Side-chain swaps in a minibinder against a DUF3037 protein

Target, a bacterial DUF3037 domain-containing protein (possibly a single domain of it): MAELFEYALVRVVPRVERGECMNVGVLLWCQGAGYLELRCLLDGDRLAALDPFLDLGAVRTHLDALHKVCVGGPAAGAAGVMSPGERFRWLTAPRSTVVQTSPVHTGVTADPAAELDHLVDVLVDRQRPPGGTAG

Starting binder, 67 residues: GALSPSERRFRRNMRRLKEFLRELAKRDPDLAITVIVDEDGRPYITNPKNKPKVHREIREFIRRYFQ

Modelled complex:
């Protein structure tokens, strides 16, 4: 059954004043399926080329924290008691941090997990050409 | 802080768009559509499918509410 979903890209912005960023993941929310997931794909070599002074360890720590908020519960700290929809809004709030999200986009899908994989393949994974052979 | 008038209008129009997409999903259980919101808050369909009537309905909705 097709359901509304919302998503945002997760971006590393090494220096906000430079306006440069790299997509490193997708965060997707589908209320009808109770589906809130973050999928990340970090390319350390590309991130180092973007900014050789970027602290990749800090980026990974930040992404781990975002993933814990998606899962919810005690590991998510204060956000862990929020509903999944509230956590999505919290995760996608505008910020000027090194890890931040794109604006929220929307769509319709019959399979939110497959849609998340597709969005990562098309928008994050640079080794998958547009219109690739994935079945 | 409190939302500005333009932020409230954007949220209202996005709510309308999402409601519209939900209605389209009820009509077509295999519908797969992605709508991207650009930097100016304007939505665009990014993955055209073989459903030209649905595609046209969404574009018309966007034209109406998102100048």
């Amino acid at each position: 059954m097709a359901e509304l979903f919302e998503y945002a890209l997760v971006r590393v912005v090494p220096r906000v004043e430079r306006g440069e960023c790299m997509n490193v993941g997708v965060l997707l929310w589908c209320q009808g399926a109770g589906y809130l997931e973050l999928r990340c794909l970090l390319d350390g070599d590309r991130l180092a080329a973007l900014d050789p002074f970027l602290d990749l360890g800090a980026v990974r720590t930040h992404l781990d924290a975002l993933h814990k908020v998606c899962v919810g519960g005690p590991a998510a700290g204060a956000a862990g008691v929020m509903s999944p929809g509230e956590r999505f809004r919290w995760l996608t709030a505008p910020r000027s941090t090194v890890v931040q999200t794109s604006p929220v986009h929307t769509g319709v899908t019959a399979d939110p997990a497959a849609e998340l994989d597709h969005l990562v393949d098309v928008l994050v994974d640079r080794q998958r050409p547009p219109g690739g052979t994935a079945g | 802080g409190a939302l500005s008038p333009s932020e409230r209008r954007f949220r209202r129009n996005m709510r309308r768009l999402k409601e519209f997409l939900r209605e389209l999903a009820k009509r077509d259980p295999d519908l797969a559509i992605t709508v991207i919101v650009d930097e100016d808050g304007r939505p665009y369909i990014t993955n055209p499918k073989n459903k030209p009537k649905v595609h046209r309905e969404i574009r018309e909705f966007i034209r109406r509410y998102f100048q």

Every structure and effect described here was predicted, and none comes from a binding measurement.

The site centered on the target strand running from His105 to Thr109. In the starting model, the binder's first strand lay alongside it, with backbone hydrogen bonds from binder Ile33 to target Val108 and from binder Val35 to target Thr106. The binder's first helix covered target Ala2, Leu4 and Glu6, near the beginning of the chain. Each mutant was compared with the working design, meaning the highest-ranked sequence up to that point.

1. K18Y+L31N ranked far lower than the starting binder. Binder Lys18, in the first helix, had rested against target Leu4 and formed a salt bridge with Glu6, while binder Leu31, in a loop, had covered target Val108. The mutant could not be placed reliably on the target. Losing a positive charge and making a hydrophobic contact polar could each have been costly, but the two effects could not be separated.

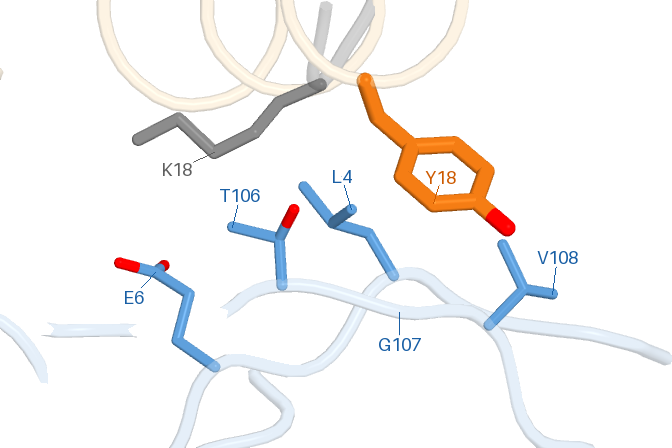
K18Y near target Leu4, Glu6 and Thr106, with the old side chain gray, the new one orange and target residues blue. Dashes in these pictures mark polar contacts in a single prediction; the text follows the consensus of the predictions, so the two can differ.

2. N47S was expected to help and became the working design. The binder's loop residue Asn47 had made no consistent contact, and the smaller serine only grazed target His118. The pose shifted, however: binder Lys18 reached target Thr106, and binder Thr34 gained packing with Phe5 and a hydrogen bond to Glu115. Binder Lys18 gave up packing with Glu6, Val35 its packing with Thr106, and Val37 its hydrogen bond to His105. The benefit probably came from this repositioning.

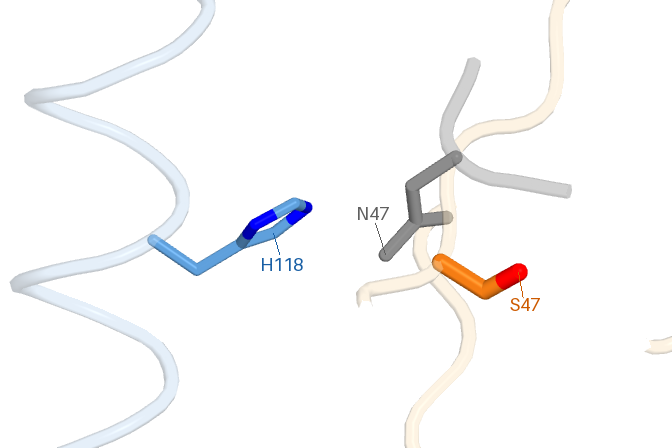
N47S beside target His118, with the old binder laid onto the new pose.

3. L21A+L31A was expected to hurt badly. Binder Leu21 had reached from the first helix to target Leu4 and Gly107, and binder Leu31 had lain against Val108. With both cut back to alanine, no dependable pose emerged. This suggested that the patch needed hydrophobic bulk, without showing which leucine mattered more.

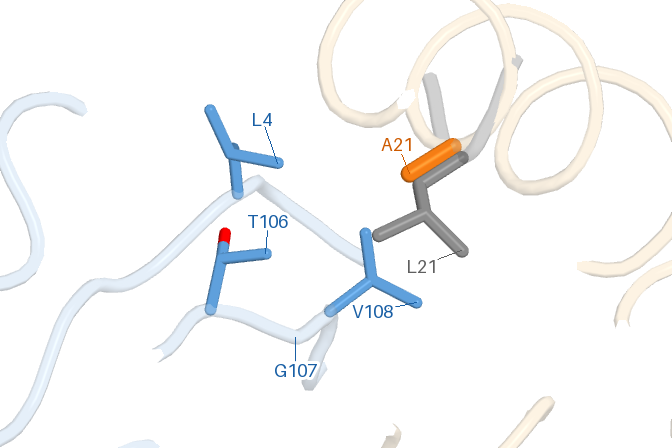
L21A near target Leu4, Thr106, Gly107 and Val108, with the mutant laid onto the earlier design's pose.

4. K18L ranked much lower. Like lysine, the leucine touched target Leu4 and Thr106, but it could not form the salt bridge with Glu6. Binder Leu21 also lost target Leu4, and binder Ile36 lost His105. Lysine seemed to suit this spot because its hydrocarbon stem could pack while its charged tip paired with the glutamate.

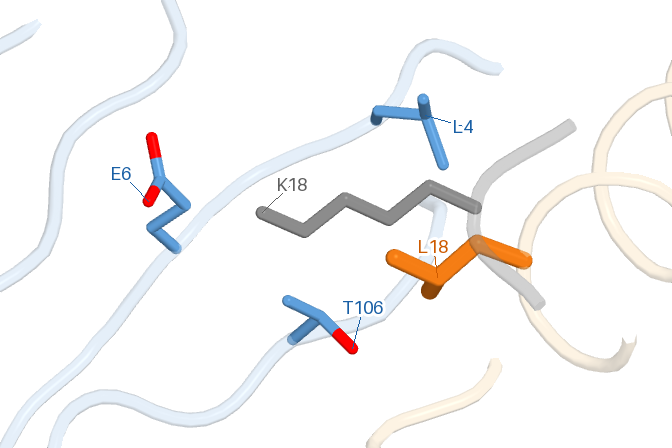
K18L with target Leu4, Glu6 and Thr106.

5. D28T fell far below the working design. Aspartate and threonine at this binder loop position both merely brushed target Ala2, so the contacts did not explain the drop. Aspartate before a proline often stabilizes a turn, and that may have been its role here.

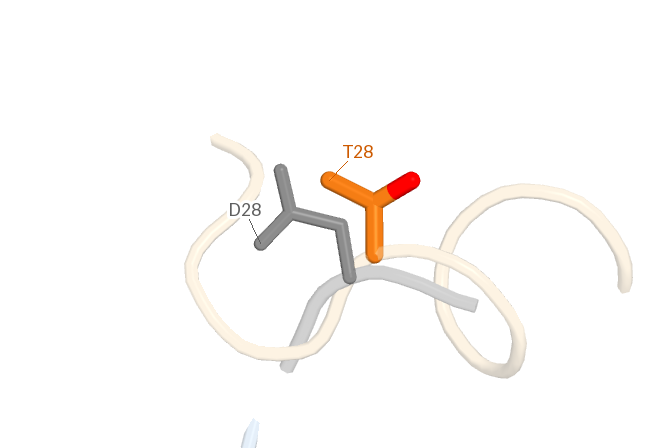
D28T, with no target residue close enough to be drawn.

6. A25F+P48T ranked about level with the working design, which was retained. Binder Ala25, in the first helix, had touched target Ala2 and Val108; in the mutant's different pose, phenylalanine met Ala2 and Ala110. The binder's loop residue Pro48 had leaned on target His118, whereas threonine found no lasting partner. The rearrangement brought no net gain.

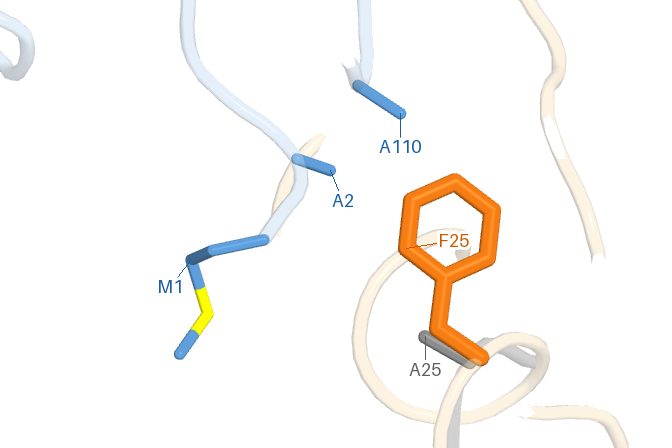
A25F near target Met1, Ala2 and Ala110, with the old binder laid onto the new pose.

7. I36L was expected to hurt. Binder Ile36, on the first strand, had packed against target His105, and leucine contacted Leu123 instead. Binder Ile33 and Val35 gained contacts, but Leu21 lost target Leu4 and Thr46 lost its hydrogen bond to target His118. Isoleucine branches close to the backbone and favors strands, which may have made it a better fit than an equally large leucine.

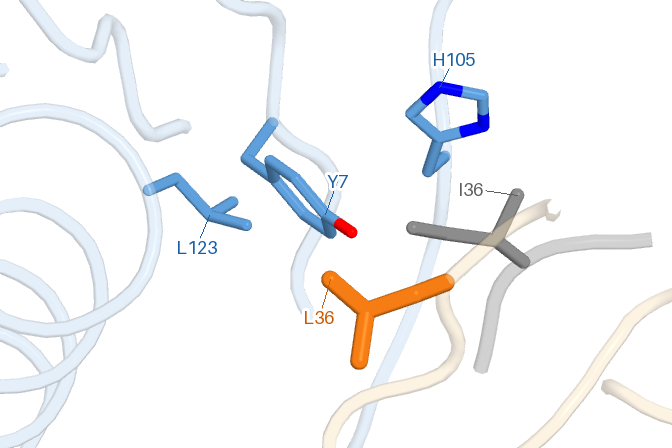
I36L among target Tyr7, His105 and Leu123.

8. F10Y ranked higher and was carried forward alongside N47S. Binder Phe10, in the first helix, had no regular contact with the target, and tyrosine came just within reach of target Val104. The added hydroxyl may have suited this partly exposed rim, though so faint a contact did little to explain the improvement.

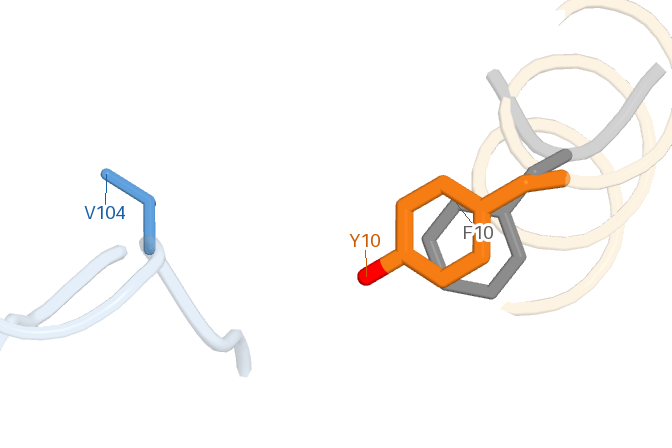
F10Y beside target Val104.

9. L21F+P29G was expected to hurt severely. Binder Phe21 kept the leucine's contacts with target Leu4 and Gly107 and added Thr106 and Val108. Binder Gly29 kept the proline's backbone hydrogen bond to target Ala2 and added Met1. Binder Tyr10, Met14 and Lys18 also gained contacts, while Arg22 lost target Leu4. More contact therefore did not mean a higher rank. The ring may have crowded the interface, or glycine may have loosened the loop.

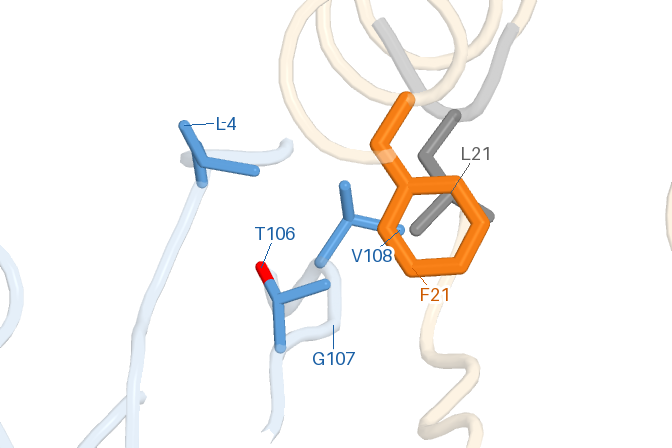
L21F against target Leu4, Thr106, Gly107 and Val108.

10. K18L, now in the design carrying Tyr10, again ranked far lower. Packing with target Leu4 and Thr106 survived, but the salt bridge to Glu6 did not. Binder Leu21 came away from target Leu4 and Gly107, although binder Ala32 gained Thr109. The repeat strengthened the inference that the charge pair helped seat the helix.

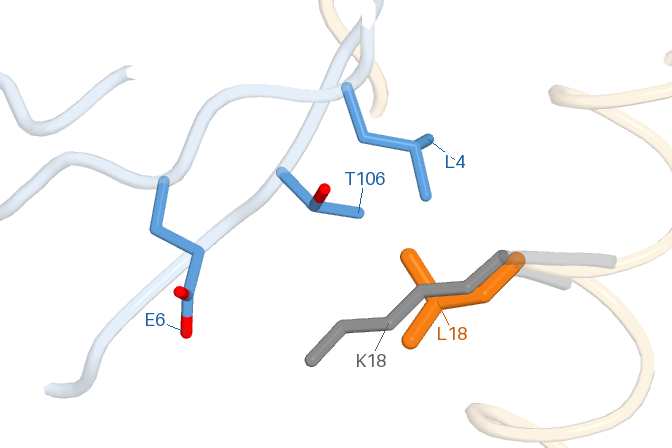
K18L in the Tyr10 background, with target Leu4, Glu6 and Thr106.

11. I36W ranked below the working design. Binder Ile36 had packed against target Tyr7 and His105. Tryptophan stayed against His105 and hydrogen-bonded to it, but no longer packed on Tyr7. Together with I36L, this suggested that isoleucine's compact, branched shape was worth more here than extra size or a hydrogen bond.

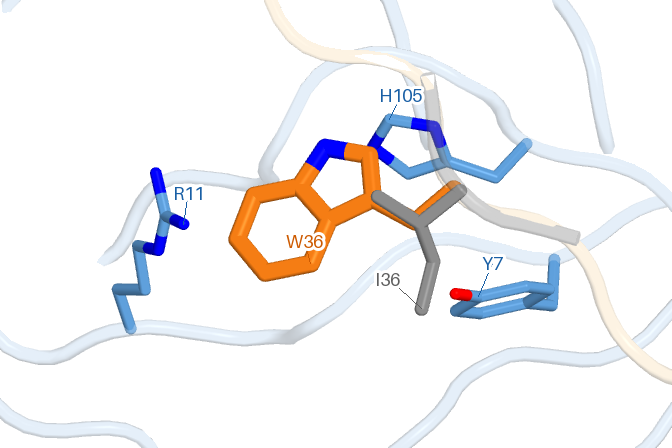
I36W near target Tyr7, Arg11 and His105.

12. A32S+T34A was expected to help, and both swaps entered the working design. On the binder's first strand, Ala32 had only skimmed the target, whereas serine packed against target Thr109 and hydrogen-bonded to it. Binder Ala34 kept target Tyr7 but shed the threonine's contacts with Phe5, Leu119 and Glu115. New hydrogen bonds ran from the backbone of binder Leu31 to target Ala110 and from that of Val35 to Tyr7, and binder Tyr44 met Leu123. The strand may have settled more closely, though neither swap could be credited alone.

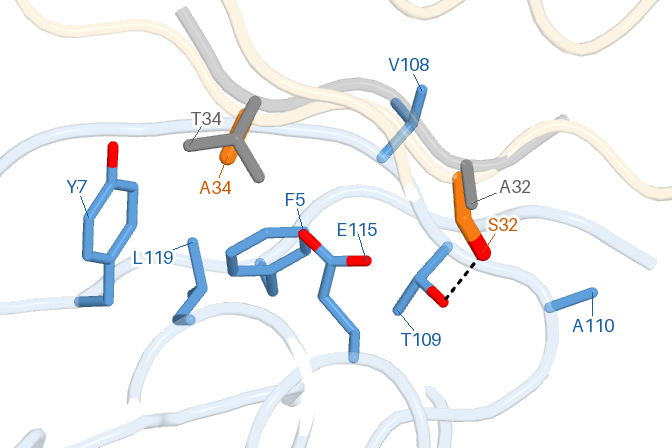
T34A and A32S with target Phe5, Tyr7, Thr109, Glu115 and Leu119.

13. T46K ranked much lower. Binder Thr46, on the second strand, had hydrogen-bonded to target His118, and lysine made no stable contact in its place. Binder Tyr44 also lost target Leu123 and Gly132, although binder Val37 regained its bond to His105. A short hydroxyl side chain seemed to fit beside the target helix better than a long, charged one.

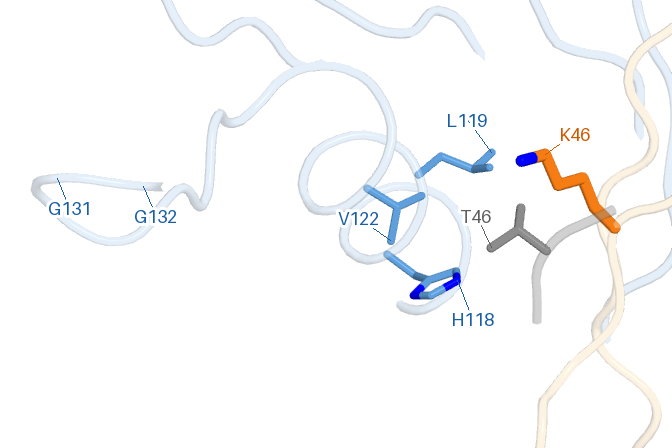
T46K near target His118, Leu119, Val122 and Gly132.

14. S32E+S47W was expected to hurt considerably. Binder Glu32 kept the serine's interactions with target Thr109 and bonded to the Ala110 backbone, but brought a negative charge close to Glu115. Binder Trp47 hydrogen-bonded to target His118, which serine had scarcely reached, and packed against Leu123. Meanwhile binder Lys18 lost target Thr106, Ala25 lost Val108, and Leu31 lost its backbone bond to Ala110. Charge repulsion, added bulk or both may have disturbed the fit.

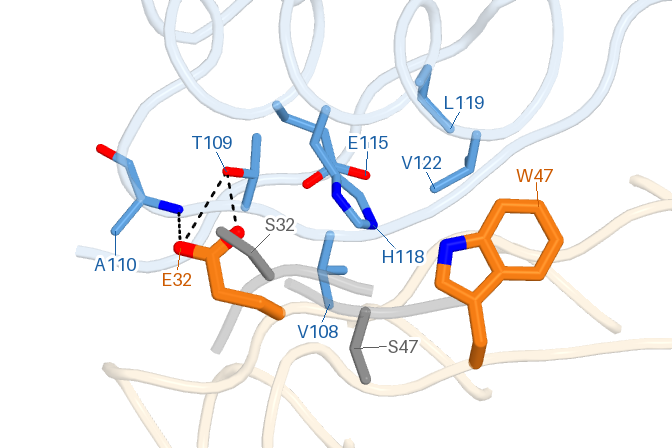
S32E and S47W with target Thr109, Ala110, Glu115 and His118.

15. D28A+A34V ranked well below the working design, a large drop. Binder Ala28 brushed target Ala2 as aspartate had, and binder Val34 touched Tyr7 as alanine had. Packing increased around target Val108, but binder Lys18 lost Thr106, Leu21 lost Gly107, and Leu31 lost its backbone bond to Ala110. Valine may have held the strand away from the target. However, D28T had been very damaging alone, so removing the aspartate could have been enough.

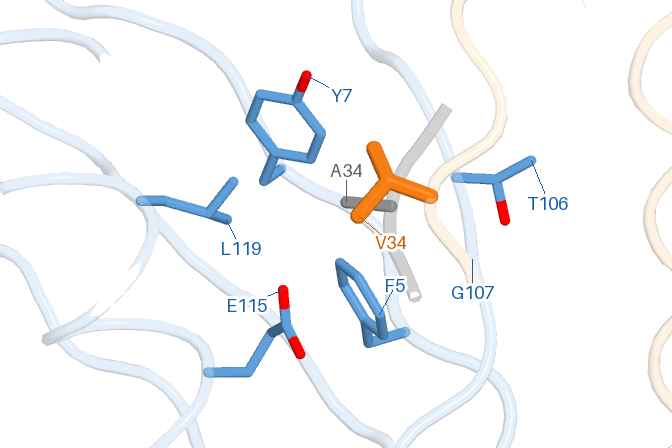
A34V among target Phe5, Tyr7, Glu115 and Leu119.

16. I45V was expected to make little difference and was not adopted. Both residues, on the binder's second strand, formed a backbone hydrogen bond with target Thr133. A main-chain contact would presumably be indifferent to one methyl group.

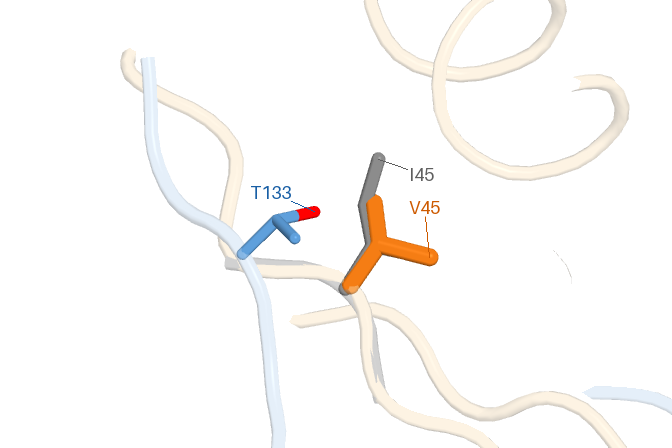
I45V beside target Thr133.

17. A25F on its own left the ranking essentially unchanged, so alanine stayed. Where binder Ala25 had touched target Ala2 and Val108, the ring spread over Met1, Glu3, Val108, Thr109 and Ala110, and binder Arg22 gained a salt bridge to Glu3. Binder Pro29 lost its backbone bond to Ala2, however, and Ile36 lost Tyr7. These gains and losses apparently cancelled.

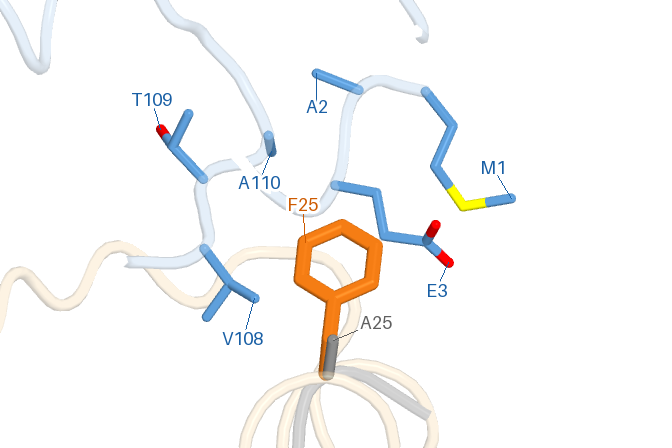
A25F near target Met1, Ala2, Glu3, Val108, Thr109 and Ala110.

The best design carried F10Y+A32S+T34A+N47S. It ranked far higher than the start, and its interface was predicted with confidence.

Final binder: GALSPSERRYRRNMRRLKEFLRELAKRDPDLSIAVIVDEDGRPYITSPKNKPKVHREIREFIRRYFQ

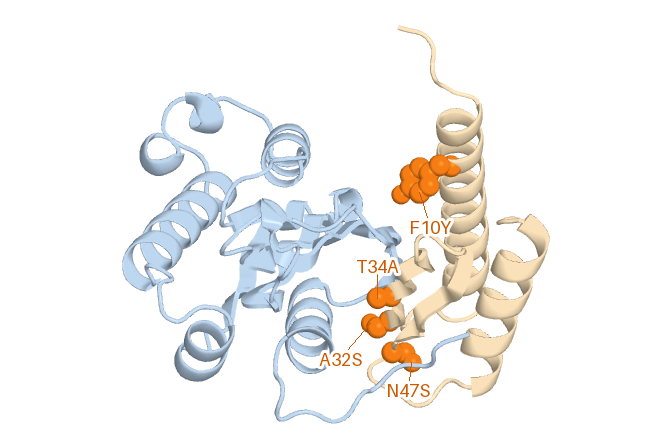
The final complex, with the target pale blue, the binder pale orange and side chains that differ from the start as orange spheres.

The predictions favored a binder that paired its first strand with target Thr106 to Val108 and extended the backbone bonding to Ala110. Along that strand, they preferred a small hydroxyl at binder position 32, facing target Thr109, together with alanine at 34, and isoleucine at 36 against target Tyr7 and His105.

In the first helix, the clearest preference was for Lys18, paired with target Glu6. Binder Leu21 and the loop's Leu31 covered target Leu4, Gly107 and Val108, and every mutant that altered either ranked far lower, though each carried a second swap. On the other flank, the models favored binder Thr46 bonded to target His118, with a small serine at 47. Binder Tyr10 and Asp28 were preferred despite having almost no target contact, while position 25 tolerated phenylalanine and position 45 valine.

The swaps to avoid were those that removed the charge at binder position 18, replaced Asp28 or Ile36, or put lysine at 46. Less certainly, the same applied to stripping hydrophobic bulk from 21 and 31 or placing an acid near target Glu115. Larger side chains often added contacts, but no mutant that introduced an aromatic ring in place of a nonaromatic residue ranked higher.